# Side-chain changes in a nanobody against a SnoaL-like protein

The target is a SnoaL-like protein from Pseudonocardiaceae, possibly a single domain of it.

Target sequence: MVDPTRERPSASEVSDRIALRELVDSYAHVLDNRLQKQFGTLFCAEGRLVVPHPAGGDRPKLVFDGGDGWARAFALLAPFTATVHFVGNHLVSISGDDATGETYCLAHELYDHDGAGRMSVRCVRYTDTYLRVADKWFFHTRELTTAWISDQALIPSRPVPFRSV

Starting nanobody (VHH): QVQLVESGGGLVQVGGSLRLSCVVSGSISSFLPIGWYRQAPGKRREMVADIIGDSIINYAGSVKGRFTISRDNAKKTSYLQMNNVKPEDTGVYYCRLDNPLAYWGQGTQVTVSS

Computed backbone of the complex, before any changes:
């Protein structure tokens, strides 16, 4: 995917790599801030999102695309009182108007269970294809694979000043 | 607290029909996955069907075309309509609600007889 022996990238390639990183960061930002109306704009017209079934097991992955598909995908966030999708290790291979890539995500998912706060940390691998359309990069296909999940009690604490008045 | 109560089990003849209900109590999201599982004597508990929201539905291959899962979010109830039942459908049927950790009902017995 990434070729470490490649020579110095062109200015155009540098611009593309920055744009692609911002796209994967924007996906996390949109989810964590519940910006549902912006979600579909990250995908090209034929774009799709492929997500592990929330109940796990051998169930087929869910596929979401166009129209009301983005709202249905966003509904998967409904159980969580808050999320943080911390992304990194973004590797991308660019060929013309197409790109492929991989991103790691530690998805922190807060929820209530029997009156107690809990947090799951889902280690996710994104396998992505991207398309450049009119000089903008979009997800073509984003496929999630869950590598593992840890789950733990959320320690009660004083109110946190992360939320402004 | 969240609680799940199954009902509608009982004796049913081969080829007959039965409708199971699972009532969910407590303050919970209607978008949580809710599913039906069954356990026959001497076997592992297996997934039968599940539903996310009101439209994302999966069935086990052994029941596809015979069973229908649905939910009524206003009543916080999931239904499993069992048609054309077979002897291998005998078992205890459980509903499960995923809120990253699962909630289980106590189960309802279904017995298919000739």
């Amino acid at each position: 995917m990434v070729d470490p022996t490649r020579e110095r990238p062109s200015a155009s390639e540098v611009s593309d790599r920055i744009a692609l990183r911002e796209l994967v960061d924007s996906y996390a930002h949109v989810l964590d801030n519940r910006l549902q109306k912006q979600f579909g704009t990250l995908f090209c017209a034929e774009g799709r999102l492929v997500v592990p079934h929330p109940a796990g097991g051998d169930r087929p992955k869910l596929v979401f695309d166009g129209g009301d598909g983005w709202a249905r995908a966003f509904a998967l966030l409904a159980p969580f009182t808050a999320t943080v999708h911390f992304v990194g290790n973004h590797l991308v291979s660019i060929s013309g108007d197409d790109a492929t890539g991989e991103t790691y995500c530690l998805a922190h998912e807060l929820y209530d269970h029997d009156g107690a706060g809990r947090m799951s940390v889902r280690c996710v691998r994104y396998t992505d294809t991207y398309l450049r359309v009119a000089d903008k990069w979009f997800f073509h296909t984003r496929e999630l694979t869950t590598a593992w999940i840890s789950d733990q009690a959320l320690i009660p604490s004083r109110p946190v000043p992360f939320r402004s008045v | 607290q969240v609680q799940l109560v199954e009902s509608g089990g009982g004796l049913v003849q081969v080829g007959g029909s039965l409708r199971l209900s699972c009532v969910v109590s407590g303050s919970i999201s209607s978008f949580l996955p809710i599913g039906w599982y069954r356990q026959a004597p001497g076997k592992r508990r297996e997934m039968v069907a599940d539903i996310i929201g009101d439209s994302i539905i999966n069935y086990a291959g052994s029941v596809k075309g015979r069973f229908t899962i649905s939910r009524d979010n206003a009543k916080k109830t999931s239904y499993l309509q069992m048609n054309n039942v077979k002897p291998e459908d005998t078992g205890v049927y459980y509903c499960r609600l995923d809120n990253p950790l699962a909630y289980w009902g106590q189960g309802t017995q279904v017995t298919v007889s000739s």

Numbering is sequential along each chain, following no antibody scheme. The target site combines helical residues (Arg72, Ala75, Leu76, Ala78), strand residues (including Leu62, Phe64 and Tyr111 to His113) and loops (including His53 to Ala55, Arg59, Pro79 and Phe80). All structures and outcomes here are computed, not measured. Each variant is made from, and compared with, the best design so far, called the template.

## S29K

S29K in CDR1 is predicted to leave complex formation essentially unaffected. Serine only grazes target Ala78, whereas lysine hydrogen-bonds to that residue's backbone and rests against it and Pro79. These contacts bring no evident advantage, and the template stands.

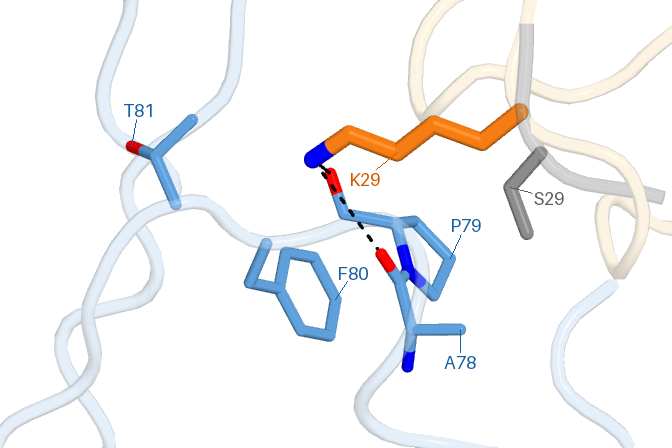
S29K beside target Ala78 and Pro79, with the old side chain gray, the new one orange and target residues blue. The close-ups each come from a single predicted structure, whose polar contacts are dashed; only those that persist from model to model count as bonds in the text.

## L101I

Predicted binding is impaired under L101I. In CDR3, Leu101 lies against target His113, but the variant cannot be placed reliably. Since the two side chains are isomers, shape probably matters beyond hydrophobicity.

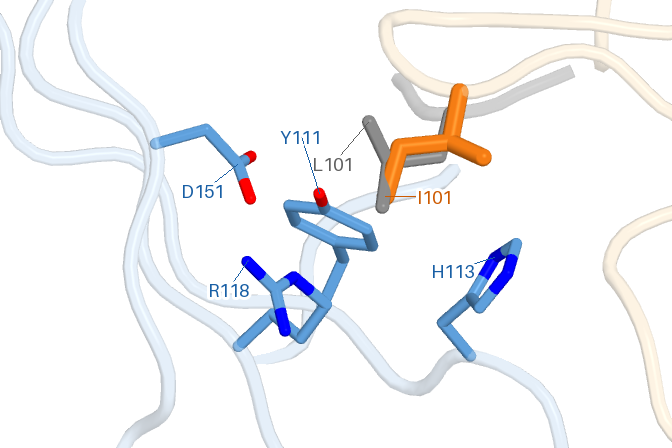
L101I near target Tyr111 and His113.

## S55L

In the calculations, S55L appears to compromise binding. Ser55 of CDR2 just reaches target Arg72, and no dependable complex emerges with leucine. A nonpolar group may be a poor neighbor for that positive charge.

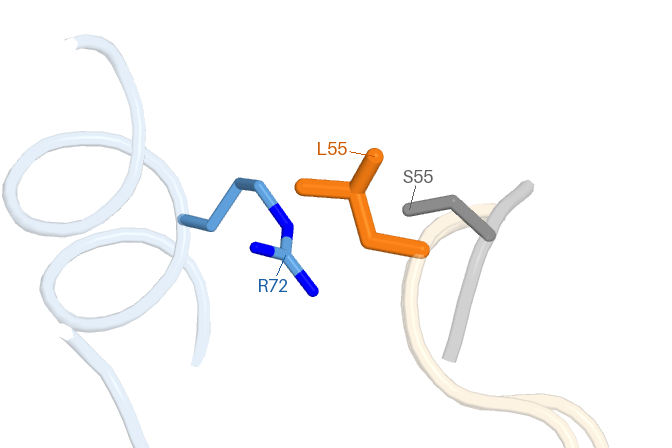
S55L laid onto the template's pose, beside target Arg72.

## L101P

Compared with the template, L101P produces looser predicted binding. It removes the leucine that meets target His113 and leaves the binding mode uncertain. Proline may constrain the loop but, like isoleucine, may simply lack leucine's fit.

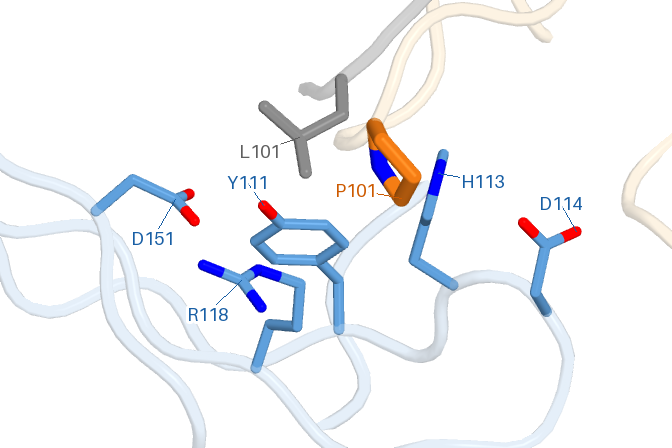
L101P laid onto the template's pose, near target Tyr111, His113 and Asp114.

## L32Y

L32Y pushes modelled binding in neither direction. Leu32 of CDR1 contacts target Pro79; tyrosine also reaches Pro54 and Leu76, hydrogen-bonding to the latter's backbone. Binder Asp50 meanwhile loses its hydrogen bond to target His53, perhaps offsetting the gain. Leucine stays.

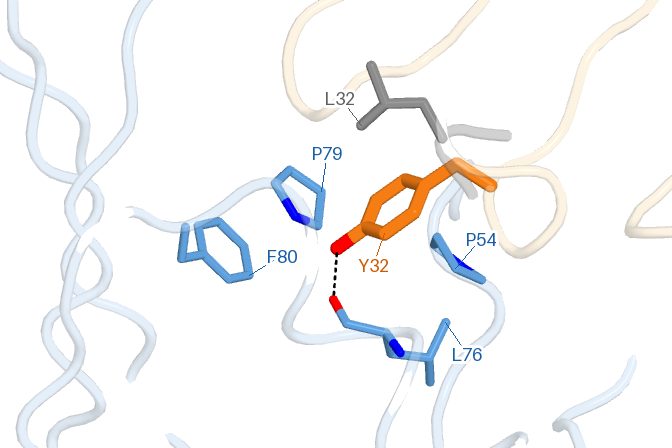
L32Y among target Pro54, Leu76 and Pro79.

## I56V

For I56V, the prediction is reduced binding. Ile56 of CDR2 sits against target Leu62 and Phe64. The variant has no reliable placement, but valine, one carbon smaller, plausibly covers this hydrophobic patch less well.

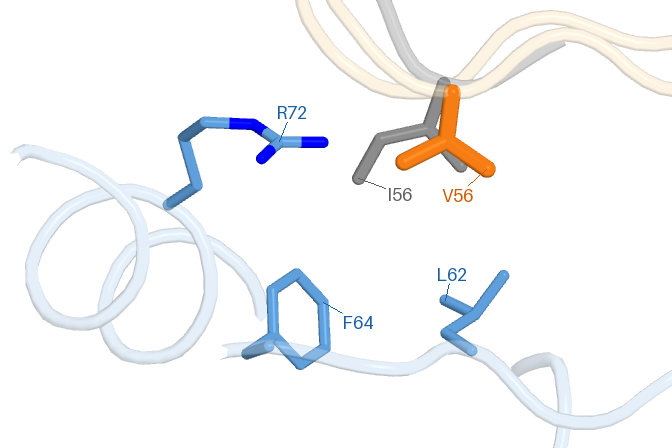
I56V laid onto the template's pose, by target Leu62 and Phe64.

## L32G/D50T/D98V

L32G/D50T/D98V is expected to disfavor complex formation. In the template, Leu32 meets target Pro79, Asp98 meets target Ala55, and Asp50 hydrogen-bonds to target His53 and pairs with Arg59. Neutral threonine cannot keep that salt bridge, but the variant's geometry is uncertain and no single change can be blamed.

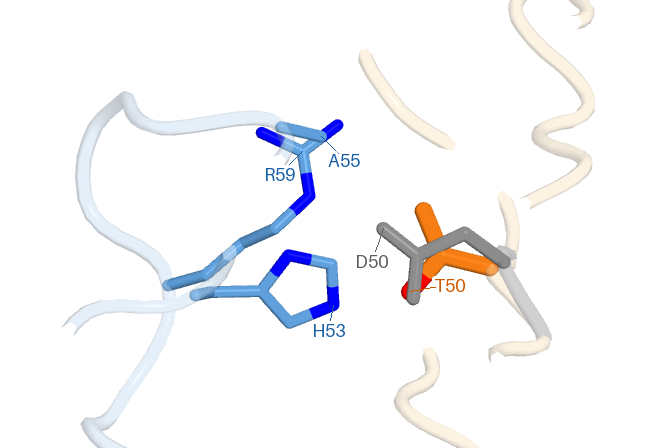
D50T laid onto the template's pose, near target His53 and Arg59.

## P33N/I52T/N99G

Computed binding is weakened under P33N/I52T/N99G. Binder Pro33 and Ile52 originally share target Pro54, with Ile52 also touching target His53, while Asn99 hydrogen-bonds to the target's Asp112 backbone. No convincing arrangement is found for the variant. Lost nonpolar packing and the missing hydrogen bond could each contribute.

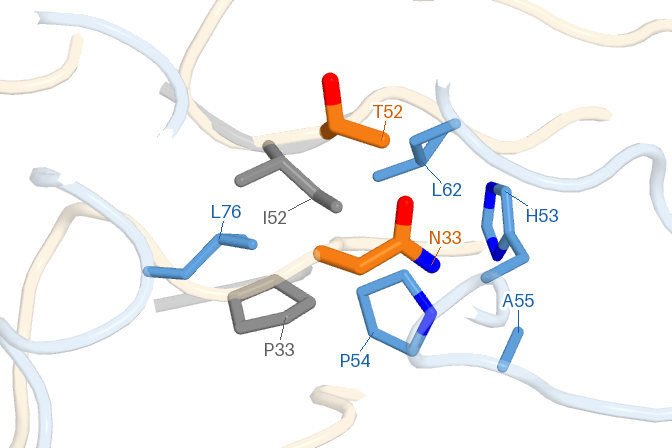
I52T and P33N around target His53, Pro54 and Ala55.

## F31V/I52N/I56F

As modelled, F31V/I52N/I56F appears to compromise binding. It alters Phe31, which lies on target Ala75 and Ala78; Ile52, on target His53 and Pro54; and Ile56, on target Leu62 and Phe64. The new contacts are unresolved, and the effects of size and polarity cannot be separated.

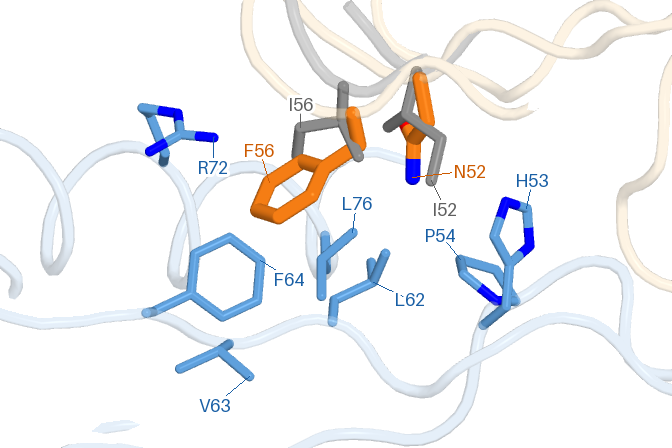
I56F and I52N laid onto the template's pose, near target His53, Pro54, Leu62 and Phe64.

## P33L

Relative to the template, still the starting design, P33L produces tighter predicted binding and is carried forward. Proline in CDR1 contacts target Pro54, whereas leucine spans His53, Pro54 and Ala55. Binder Leu32 also gains target Leu76, although binder Phe31 and Asp98 lose target Ala78 and Ala55, respectively. Broader nonpolar coverage of the target loop probably outweighs those losses.

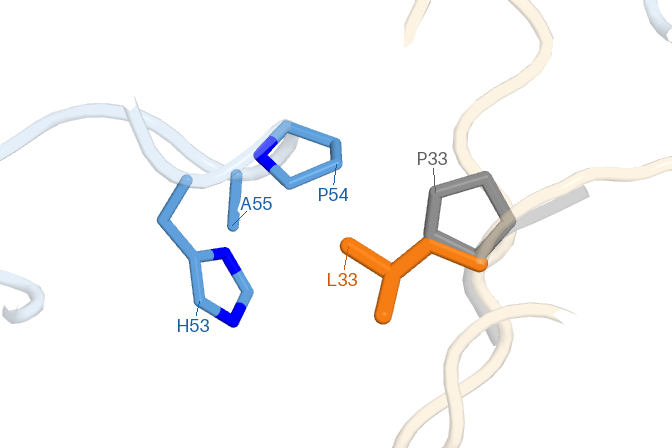
P33L against target His53, Pro54 and Ala55.

## L32G

L32G moves predicted binding neither up nor down. Leucine contacts target Pro54, Leu76 and Pro79, while glycine merely brushes Pro79, and binder Leu33 loses target Pro54. Binder Ile52 gains target Ala75 and Leu76, which may compensate. The change is not kept.

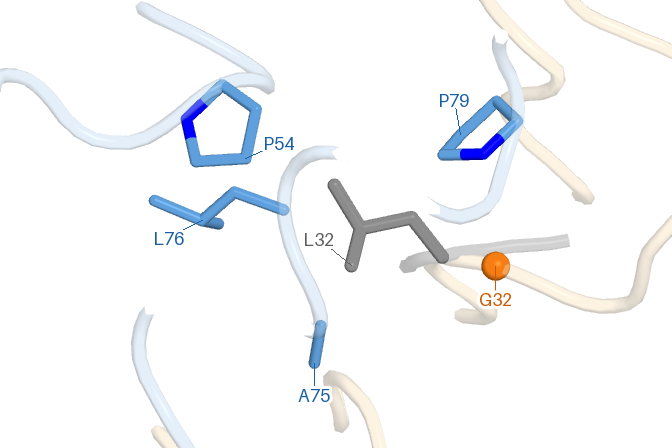
L32G near target Pro54, Leu76 and Pro79.

## L33H/I56L/P100K

For L33H/I56L/P100K, the prediction is greatly reduced binding. The template sets Leu33 on target His53 to Ala55, Ile56 on target Phe64, and Pro100 of CDR3 on target Phe80 and Tyr111. The variant yields no trustworthy complex. A flexible, charged lysine may suit that aromatic surface poorly, although its effect is not isolated.

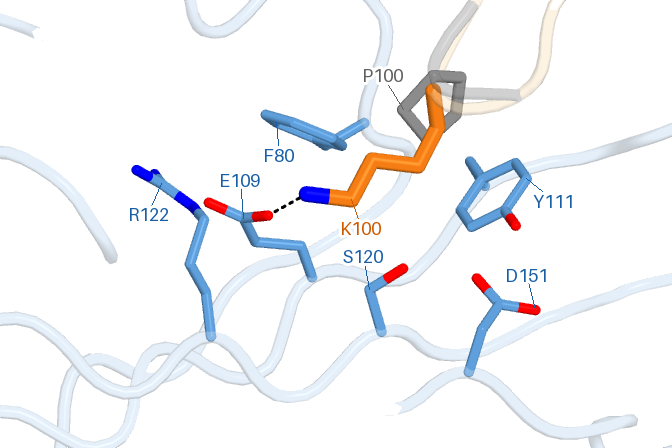
P100K near target Phe80, Glu109, Tyr111 and Arg122.

## I52V

I52V likely leaves modelled complex formation unaffected. Valine keeps target His53 and Pro54 but gives up Leu62. Elsewhere, binder Arg96 gains target Ala55, and binder Leu33 loses target His53. A smaller aliphatic residue seems sufficient at this CDR2 position, though the template is unchanged.

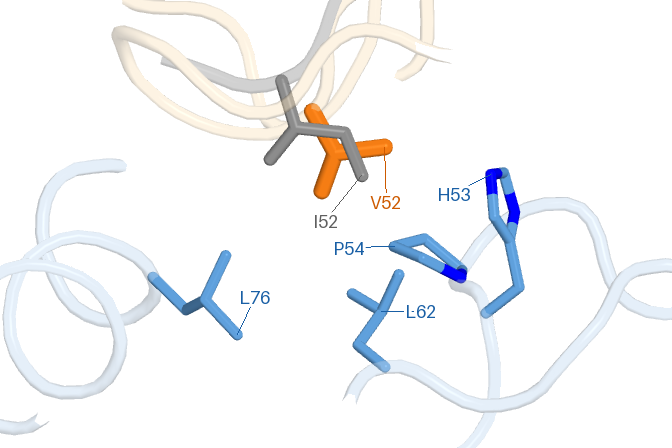
I52V beside target His53, Pro54 and Leu62.

## I52Q

Predicted binding is severely impaired under I52Q. Isoleucine nestles against target His53, Pro54 and Leu62, while the glutamine variant cannot be positioned with confidence. Given that valine is tolerated, a longer, polar side chain seems ill suited to this largely nonpolar spot.

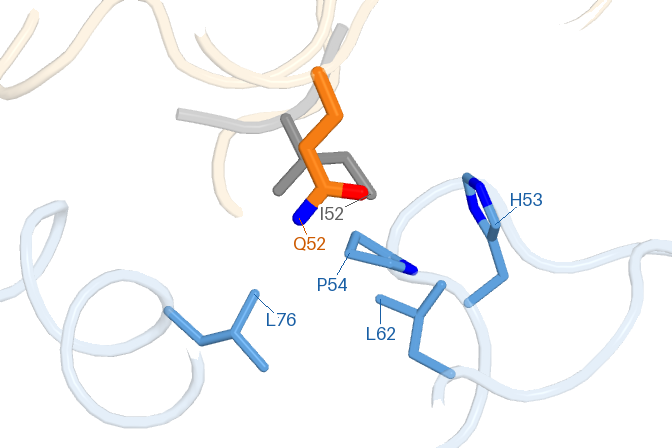
I52Q beside target His53, Pro54, Leu62 and Leu76.

## S29K with Leu33 present

In the calculations, S29K now appears to boost binding, and it joins the template. Serine skims target Pro79; lysine hydrogen-bonds to the target's Ala78 backbone and lies along Pro79, Phe80 and Thr81. That bond also forms in the earlier, neutral variant, so the benefit may come from different packing once the binder carries Leu33.

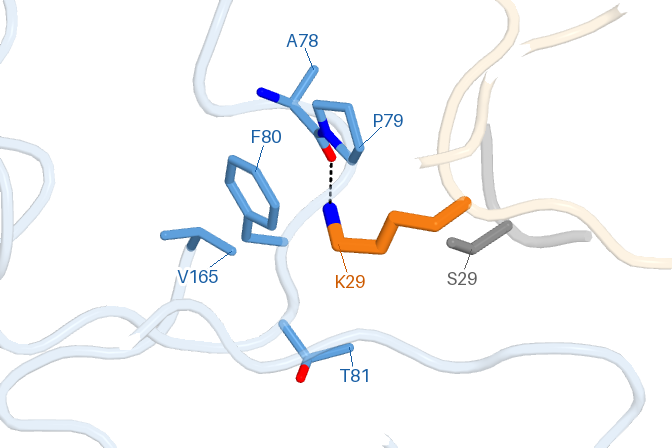
S29K along target Ala78, Pro79, Phe80 and Thr81.

## S55D

Compared with the template, S55D produces tighter computed binding and is retained. Serine's marginal contact with target Arg72 becomes a salt bridge. Charge complementarity would explain why aspartate helps where leucine hurts.

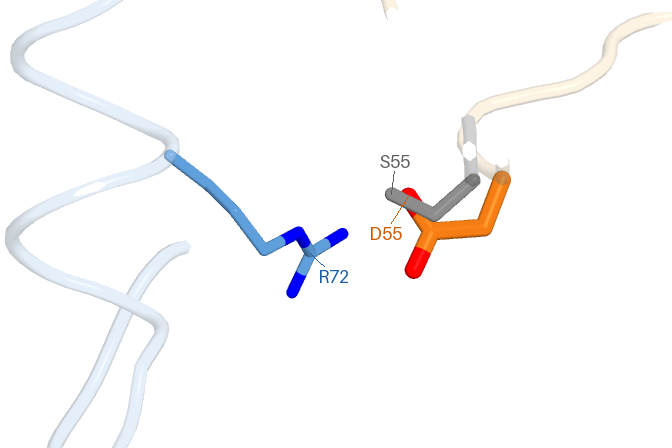
S55D beside target Arg72.

## I52V/G53L/N58S

I52V/G53L/N58S pushes predicted binding upward, and all three CDR2 changes are kept. Binder Gly53 has no steady contact, whereas Leu53 fits against target Phe64, Arg72, Ala75 and Leu76, its backbone hydrogen-bonding to Arg72. Val52 keeps target Pro54 but not His53, and Ser58, like asparagine, scarcely reaches target Arg59.

Binder Leu32, Arg96 and Pro100 gain target Pro54, Ala55 and Pro79, respectively, while Lys29 loses target Phe80 and Thr81, and Ser30 loses target Pro79. Leucine's new packing is a plausible contributor, but no variant tests it alone.

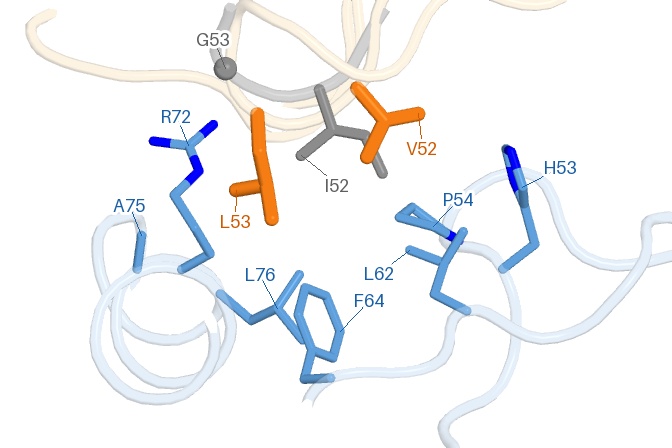
I52V and G53L among target Pro54, Phe64, Arg72, Ala75 and Leu76.

## S29K/P33L/I52V/G53L/S55D/N58S together

The best design overall carries these six changes. Its modelled interface is confident, and it is predicted to bind far better than the starting nanobody.

Final sequence: QVQLVESGGGLVQVGGSLRLSCVVSGSIKSFLLIGWYRQAPGKRREMVADIVLDDIISYAGSVKGRFTISRDNAKKTSYLQMNNVKPEDTGVYYCRLDNPLAYWGQGTQVTVSS

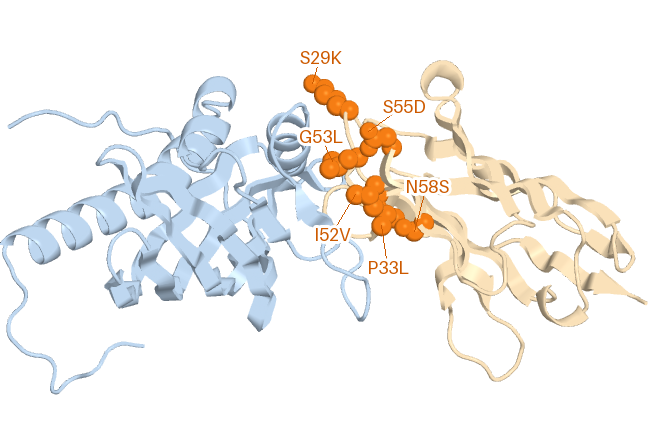
The final complex, with the target pale blue, the binder pale orange and side chains that differ from the start as orange spheres.

The predictions favor a nonpolar center flanked by acidic residues. In the binder, this means leucine at 33 against the target's His53 to Ala55 loop, isoleucine or valine at 52 on target Pro54, and isoleucine at 56 by target Leu62. Leucine at 53, supported only in combination, covers target Phe64 and the adjacent helix. Binder Asp55 and Asp50 pair with target Arg72 and Arg59, respectively, though only Asp55 is tested alone. In CDR3, Pro100, Leu101 and Tyr103 cover the rings of target Phe80, Tyr111 and His113.

Binder position 32 tolerates both tyrosine and glycine, while lysine at 29 helps depending on context and is not among the final design's main contacts. The predictions argue against glutamine at 52 most strongly among single changes, and also against leucine at 55, valine at 56, and isoleucine or proline at 101.